The target, a mycobacterial protein of the deazaflavin-dependent nitroreductase family, has the sequence: MNADCDTGSGVDGQYVPSQSEWVRTQVADYEASGGVAGAPLKGRPVVILTSVGAKSGKVRKNPVMRIVDGDRYVAVASAGESLTNPSRYANLVAHPTVRLQDGASVPVFQAREVSGKEKRYYWTVAERFWPHFPEYRRLAGGRDIPIMVLEPIALTHAGATVGEQT

The starting binder is a nanobody (VHH), numbered sequentially along its chain: QVQLVESGGGSVQAGGSLRLSCAASGVTLSDFSMGWFRQAPGKQREFVAAINRNGDRTYYADSVKGRFTITRDNAKNTMYLQMDSLKPEDTAVYYCNAWQMDDGIPIEEYWGQGTQVTVSS

Structure prediction before any mutation:
């Protein structure tokens, strides 16, 4: 589905740093080092998600757990033990084109919410990266936590000035 | 530095009871979900029980439901596992575990060193 013709990614805009000091610091260290510093958070690998706020339209950057399946990434839209989904979920639904920094490169991805058997599969993927997901889901009071799959987008149209390249 | 220390393990006859404690230093547990895991010889570590930060939600493995009770006392920075009607298959090293999520990221996780529970028939 959506390989965007990306001449202006839709993830560009005014960056609003997080009000959380640890988030600001993690993002800054990760970006400044190309992922050498700031990659583990308390022993857990993270990546930096750049997304657009659903209401503000402004650019936000957040560390998220590095959950990978081949060339796809998995974002679990949890908010601690909250009974509601985090604002990150609403942002991804409204603006599914995102950037993800895993190391030095920051490619573009399309977020897609999964359901049914596909969601069950991606829960098994997530559990390989953090085995507490089953307990966490139960402690969240049975809230059906969204899973977003980030699929890479080819940037072929960003380099084309005359016609399609095949 | 951060430490989780289990205590209250030991040997008991089948049908008996034990109460495990997990006390923390260097960290305030009220910000953490907590749980107990166990590992029997030759087996993989398995989940036993979990409790949320304020203690009003718990979850138990089927094998211990109705026999074990997890509680916490945040003022004492301590979690407990009351183990009743113990069976030989409950024999294991019991580990306490604390984890914290922020915006979908497990930003802190700690494990204790374990305490042995032995249930003889």
């Amino acid at each position: 589905m959506n390989a965007d013709c990306d001449t202006g990614s839709g993830v560009d805009g005014q960056y609003v740093p997080s009000q959380s000091e640890w988030v600001r610091t993690q993002v800054a260290d990760y970006e400044a080092s190309g992922g050498v510093a700031g990659a583990p958070l308390k022993g857990r690998p993270v990546v930096i998600l750049t997304s657009v706020g659903a209401k503000s339209g402004k650019v936000r950057k957040n560390p998220v757990m590095r959950i990978v399946d081949g060339d796809r990434y998995v974002a679990v839209a949890s908010a601690g033990e909250s009974l509601t989904n985090p604002s990150r979920y609403a942002n991804l639904v409204a603006h599914p084109t995102v950037r993800l920094q895993d190391g030095a490169s920051v490619p573009v991805f399309q977020a897609r919410e999964v359901s049914g058997k596909e969601k069950r599969y991606y829960w098994t993927v997530a559990e390989r990266f953090w085995p507490h997901f089953p307990e966490y889901r139960r402690l969240a009071g049975g809230r059906d936590i969204p899973i977003m799959v980030l699929e890479p987008i080819a940037l072929t149209h960003a380099g084309a000035t005359v016609g399609e390249q095949t | 530095q951060v430490q989780l220390v289990e205590s209250g393990g030991g040997s008991v006859q089948a049908g008996g009871s034990l109460r495990l404690s997990c006390a923390a230093s260097g960290v305030t547990l009220s910000d953490f979900s907590m749980g107990w895991f166990r590992q029997a010889p030759g087996k993989q570590r398995e989940f036993v029980a979990a409790i949320n930060r304020n203690g009003d939600r718990t979850y138990y493995a089927d094998s211990v439901k109705g026999r074990f009770t997890i509680t916490r006392d945040n003022a004492k920075n301590t979690m407990y596992l009351q183990m009743d009607s113990l069976k030989p298959e409950d024999t294991a090293v019991y580990y306490c575990n604390a984890w914290q999520m922020d915006d979908g990221i497990p930003i802190e996780e700690y494990w204790g060193q374990g305490t042995q529970v032995t249930v003889s028939s």

The site is built largely from the target's loops and helices. At the outset, the binder's CDR3 lies against Trp130 and His132 and reaches toward Lys42, Arg44 and Arg88, while CDR2 meets Glu81 and the stretch from Glu135 to Gly141. All structures and binding effects described here are computed, and none has been measured.

The first round makes the change N97Y in CDR3, where the binder's Asn97 hydrogen-bonds to the target's His132. The change is predicted to boost binding greatly, and the variant becomes the working design. Tyr97 packs on His132 and hydrogen-bonds to the target's Trp130, while the binder's Glu109 moves its own hydrogen bond from His132 to Trp130. Tyrosine probably suits this aromatic patch because it offers both a broad ring and a polar tip.

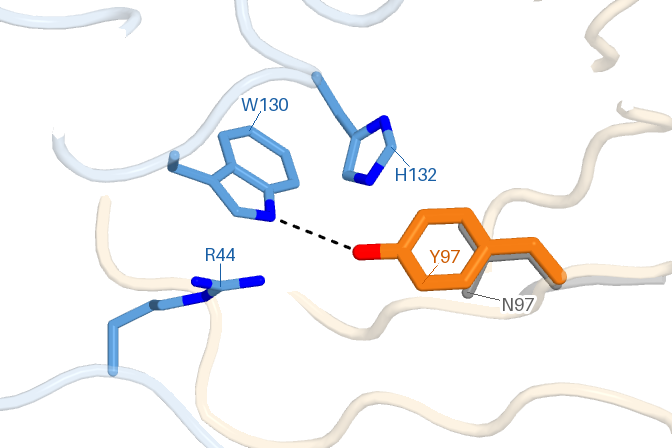
N97Y beside the target's Arg44, Trp130 and His132, with the old side chain gray, the new one orange and target residues blue. Dashes in these pictures mark polar contacts in a single prediction; the text follows the consensus of the predictions, so the two can differ.

Next, Y59L replaces a CDR2 tyrosine that packs on and hydrogen-bonds to the target's Arg138. Predicted binding is essentially unchanged, so Tyr59 stays. Leucine loses the hydrogen bond but packs on both Arg138 and Glu135, which suggests that the bond is dispensable.

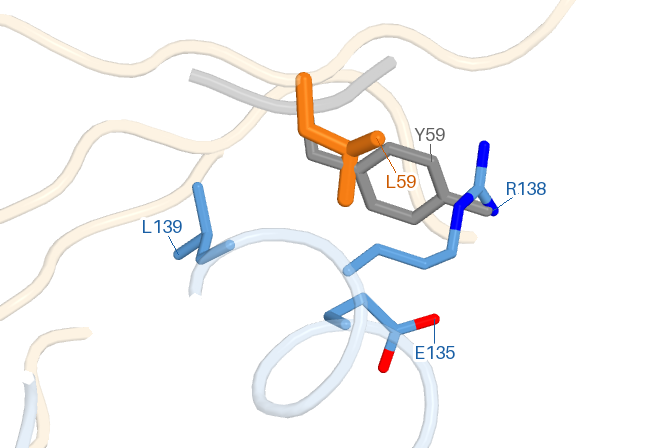
Y59L with the target's Glu135, Arg138 and Leu139.

Y59D puts a negative charge in place of the same tyrosine, beside the target's Arg138. This too leaves predicted binding about level and is not kept. Asp59 forms a salt bridge with Arg138, but the position seems tolerant of very different side chains.

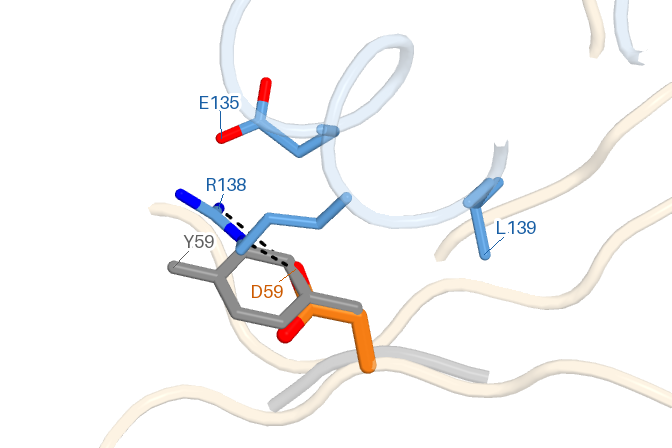
Y59D with the target's Glu135, Arg138 and Leu139.

In CDR3, D102L alters an aspartate resting on the target's Trp22. It is predicted to boost binding and joins the working design. Leu102 packs on the same tryptophan, and a hydrocarbon side chain is plausibly a better partner for the indole ring than a carboxylate. Nearby, the binder's Ile105 trades contact with the target's Pro63 for Arg44, and the binder's Pro106 gains a backbone hydrogen bond to that arginine.

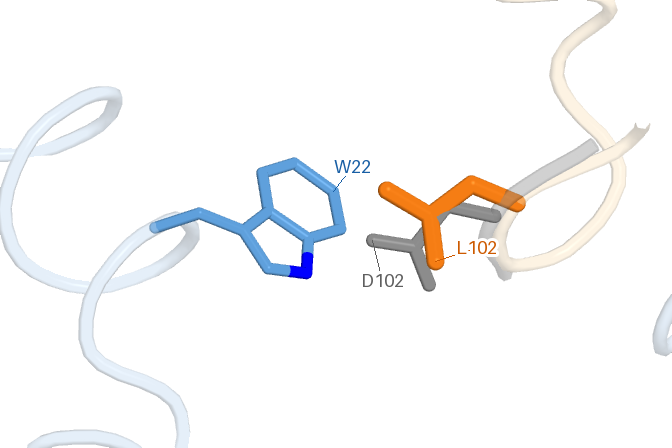
D102L with the target's Trp22.

The neighbouring Asp103 packs on the target's Trp22 and hydrogen-bonds through its backbone to Arg88. Changing it, as D103T, is predicted to diminish binding, and aspartate is retained. Threonine preserves the backbone bond but no longer packs on Trp22. That loss may explain the result, as may the removal of a negative charge near Arg88.

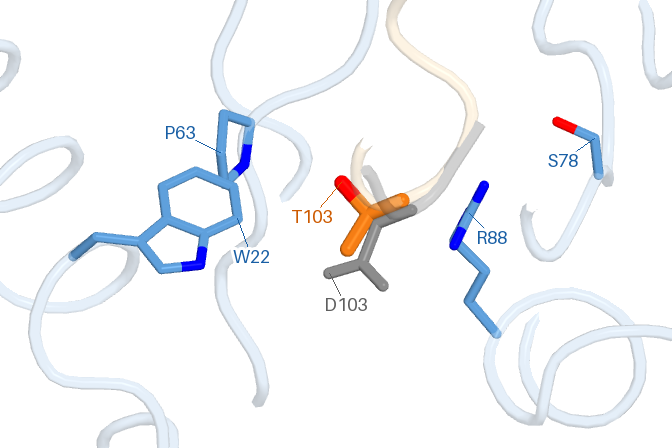
D103T with the target's Trp22, Pro63, Ser78 and Arg88.

Y97E exchanges the tyrosine that touches the target's Trp130 and His132 for glutamate. Binding is predicted to diminish, and the change is dropped. Glu97 packs on and hydrogen-bonds to His132 but loses Trp130. Like the original asparagine, it engages only the histidine, which apparently is worth less than spanning both rings.

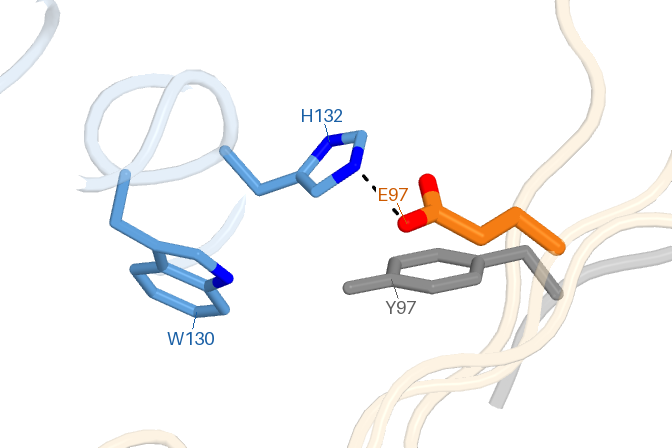
Y97E with the target's Trp130 and His132.

The following round tests N52Y in CDR2, where Asn52 packs on the target's Leu139. The change is predicted to diminish binding sharply and is discarded. The variant cannot be placed on the target with confidence, so its contacts offer no explanation. One possibility is that the ring is too large for this position.

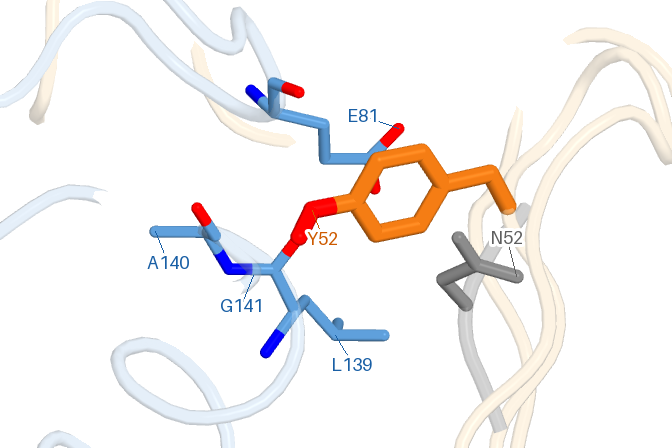
N52Y with the target's Glu81, Leu139, Ala140 and Gly141.

M101W enlarges a CDR3 methionine that lies against the target's Trp130 and Tyr136. This is predicted to diminish binding greatly, so Met101 remains. Tryptophan keeps both partners and adds Gly80, but elsewhere in the loop Trp99, Ile105 and Pro106 stop packing on the target's Glu135, Met65 and Arg44, respectively. The rigid indole may displace a loop that flexible methionine allows to settle.

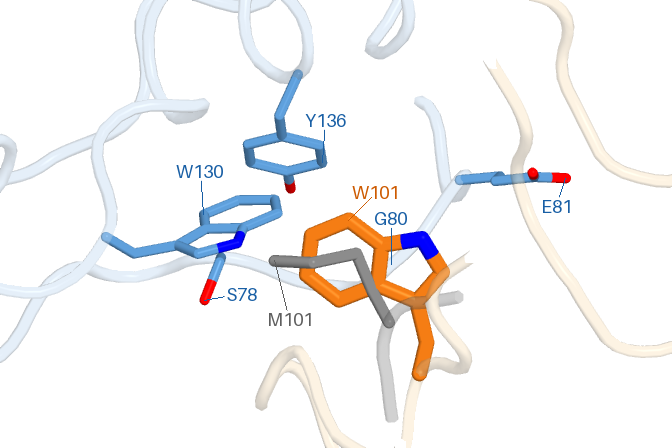
M101W with the target's Ser78, Gly80, Glu81, Trp130 and Tyr136.

With T58F, the change falls on a CDR2 threonine that only grazes the target's Leu139. It makes no appreciable difference to predicted binding and is set aside. Phenylalanine is just as marginal a contact, so the position probably contributes little.

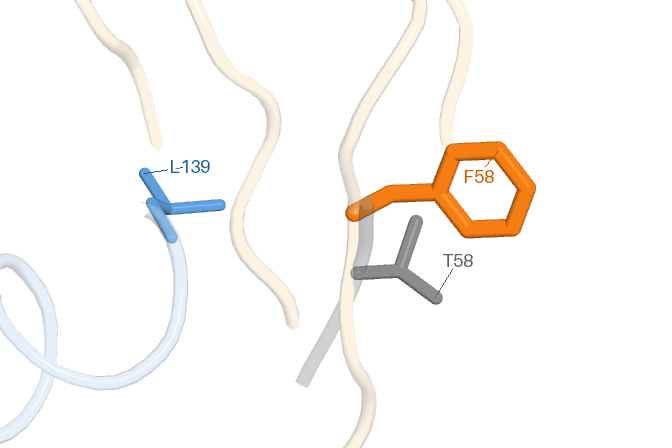
T58F with the target's Leu139.

The binder's Ile105, in CDR3, sits among the target's Leu41, Arg44, Val46, Val64 and Met65. The change I105L is predicted to diminish binding and is not adopted. Leucine keeps Val46 and Met65 but shifts from the others toward Trp22 and Pro63, and the binder's Pro106 loses its backbone bond to Arg44. Since the two side chains are isomers, shape is the likely cause.

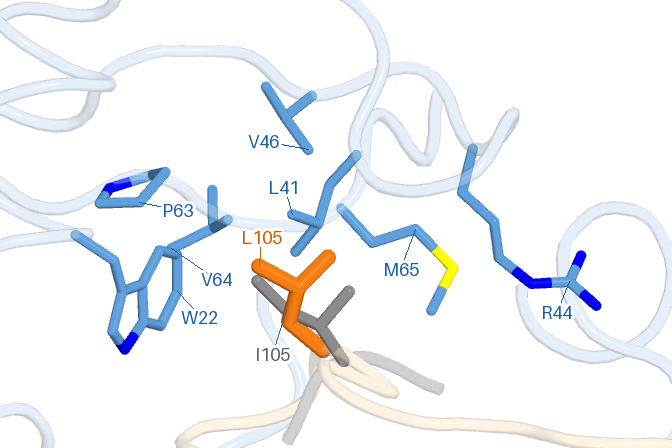
I105L with the target's Trp22, Leu41, Arg44, Val46, Pro63, Val64 and Met65.

Y97P substitutes proline for the tyrosine bridging the target's Trp130 and His132. Binding is predicted to diminish steeply, and Tyr97 stays. Pro97 makes no lasting contact with the target. It lacks the reach and polar group of tyrosine, and may also distort the base of CDR3.

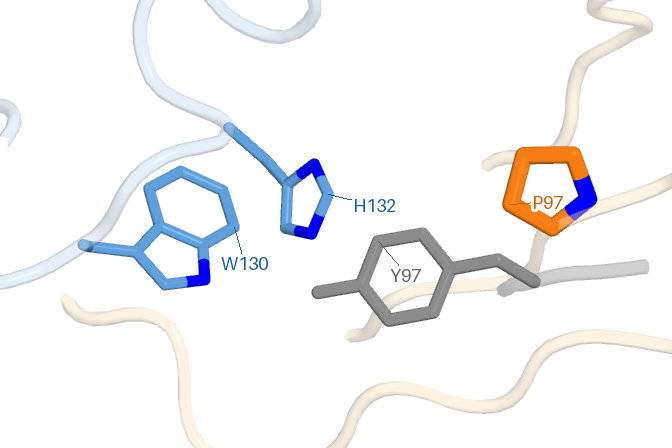
Y97P with the target's Trp130 and His132.

I105F brings an aromatic ring to the isoleucine's largely hydrophobic pocket around the target's Val46 and Met65. It is predicted to diminish binding, leaving the working design as it was. Phenylalanine retains most of the packing and adds Pro63, but, like leucine, it gives up Arg44 and costs the binder's Pro106 its backbone bond there. Isoleucine's particular shape seems to hold the loop in position for that bond.

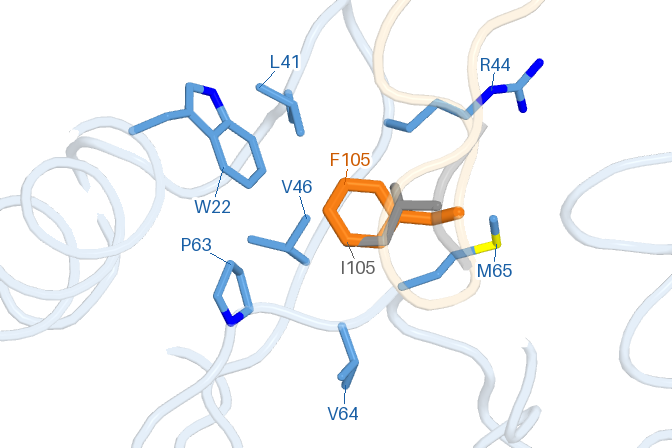
I105F with the target's Trp22, Leu41, Arg44, Val46, Pro63, Val64 and Met65.

G104D adds a side chain to a CDR3 glycine that lightly brushes the target's Ser78, Ala79, Gly80 and Arg88. Predicted binding holds steady, and glycine is kept. Asp104 packs on the target's Val76 and forms a salt bridge with Arg88. The cost of stripping water from the charges may offset these gains.

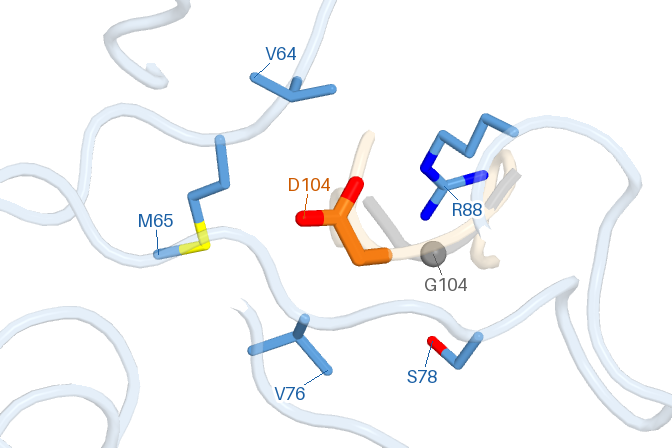
G104D with the target's Val64, Met65, Val76, Ser78 and Arg88.

I107V shortens a CDR3 isoleucine that packs on the target's Leu41 and Lys42. The predicted effect on binding is negligible, and Ile107 remains. Valine keeps Leu41 and loses Lys42, suggesting that the lysine contact matters little.

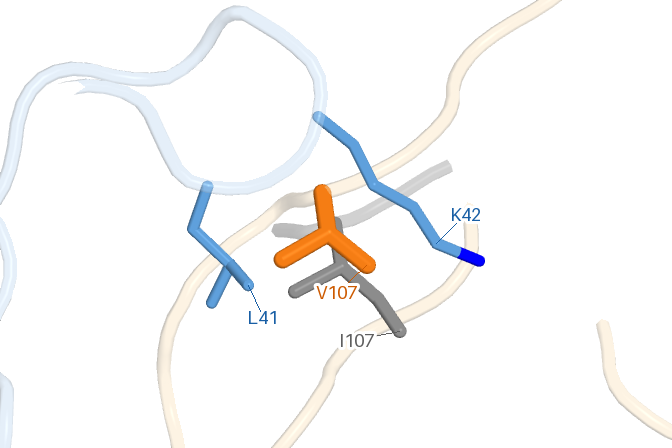
I107V with the target's Leu41 and Lys42.

W99L replaces a CDR3 tryptophan that packs on the target's Trp130, Glu135 and Leu139. The change is predicted to boost binding greatly and enters the working design. Leu99 keeps Trp130 and Leu139 and trades Glu135 for Tyr136. The binder's framework also shifts: Phe37 leaves the target's His132 and gains Leu139, and Arg45 forms a salt bridge with the target's Glu135. The smaller side chain probably lets the nanobody seat more favorably against this helix.

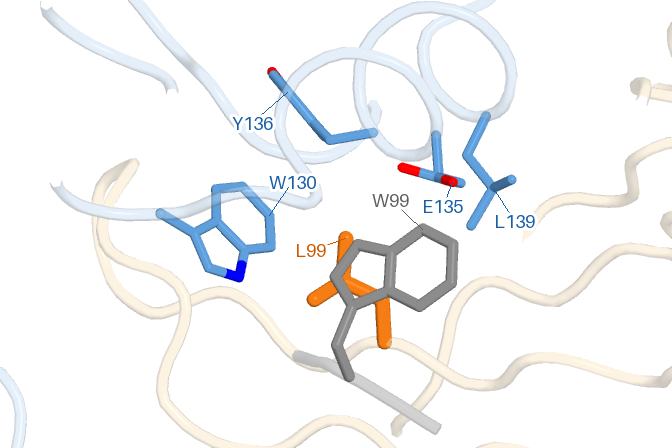
W99L with the target's Trp130, Glu135, Tyr136 and Leu139.

The best design overall carries N97Y, W99L and D102L. It has a confidently modelled interface and is predicted to bind far better than the starting nanobody. Its sequence is: QVQLVESGGGSVQAGGSLRLSCAASGVTLSDFSMGWFRQAPGKQREFVAAINRNGDRTYYADSVKGRFTITRDNAKNTMYLQMDSLKPEDTAVYYCYALQMLDGIPIEEYWGQGTQVTVSS

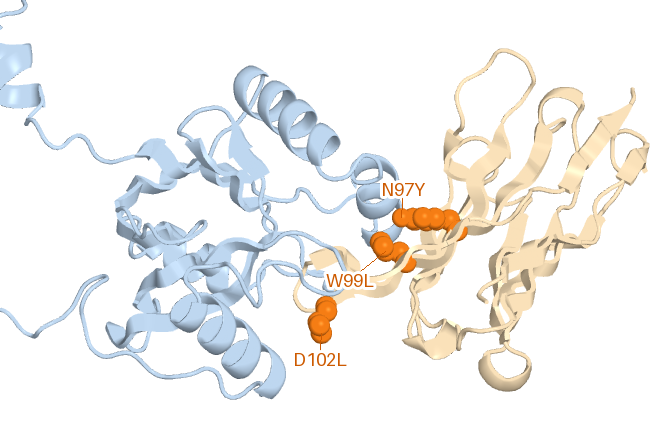
The final complex, with the target pale blue, the binder pale orange and the side chains changed by N97Y, W99L and D102L as orange spheres.

Against this target, the predictions favor a CDR3 of well-fitted hydrophobic and aromatic side chains. Binder positions 99 and 101 do best with medium-sized nonpolar residues, leucine and methionine, against the target's patch of Trp130, Tyr136 and Leu139. Position 97 favors tyrosine, although its partners depend on the rest of the loop: in the final complex it packs on the target's Glu135 and Leu139, while the binder's Glu109 hydrogen-bonds to Trp130 and His132. The target's Trp22 is best met by leucine at 102 and aspartate at 103. Position 105 favors isoleucine, which accompanies the backbone bond from the binder's Pro106 to the target's Arg44. Outside CDR3, the binder's Ser33 and Arg53 make polar contacts with the target's Glu81 in both the starting and final models, though neither was varied.

The predictions argue against tyrosine at 52, tryptophan at 99 or 101, glutamate or proline at 97, threonine at 103, and leucine or phenylalanine at 105. Positions 58, 59, 104 and 107 tolerate the changes tried, and new salt bridges from 59 or 104 to the target's arginines bring no predicted gain. Fit appears to count for more here than added bulk or charge.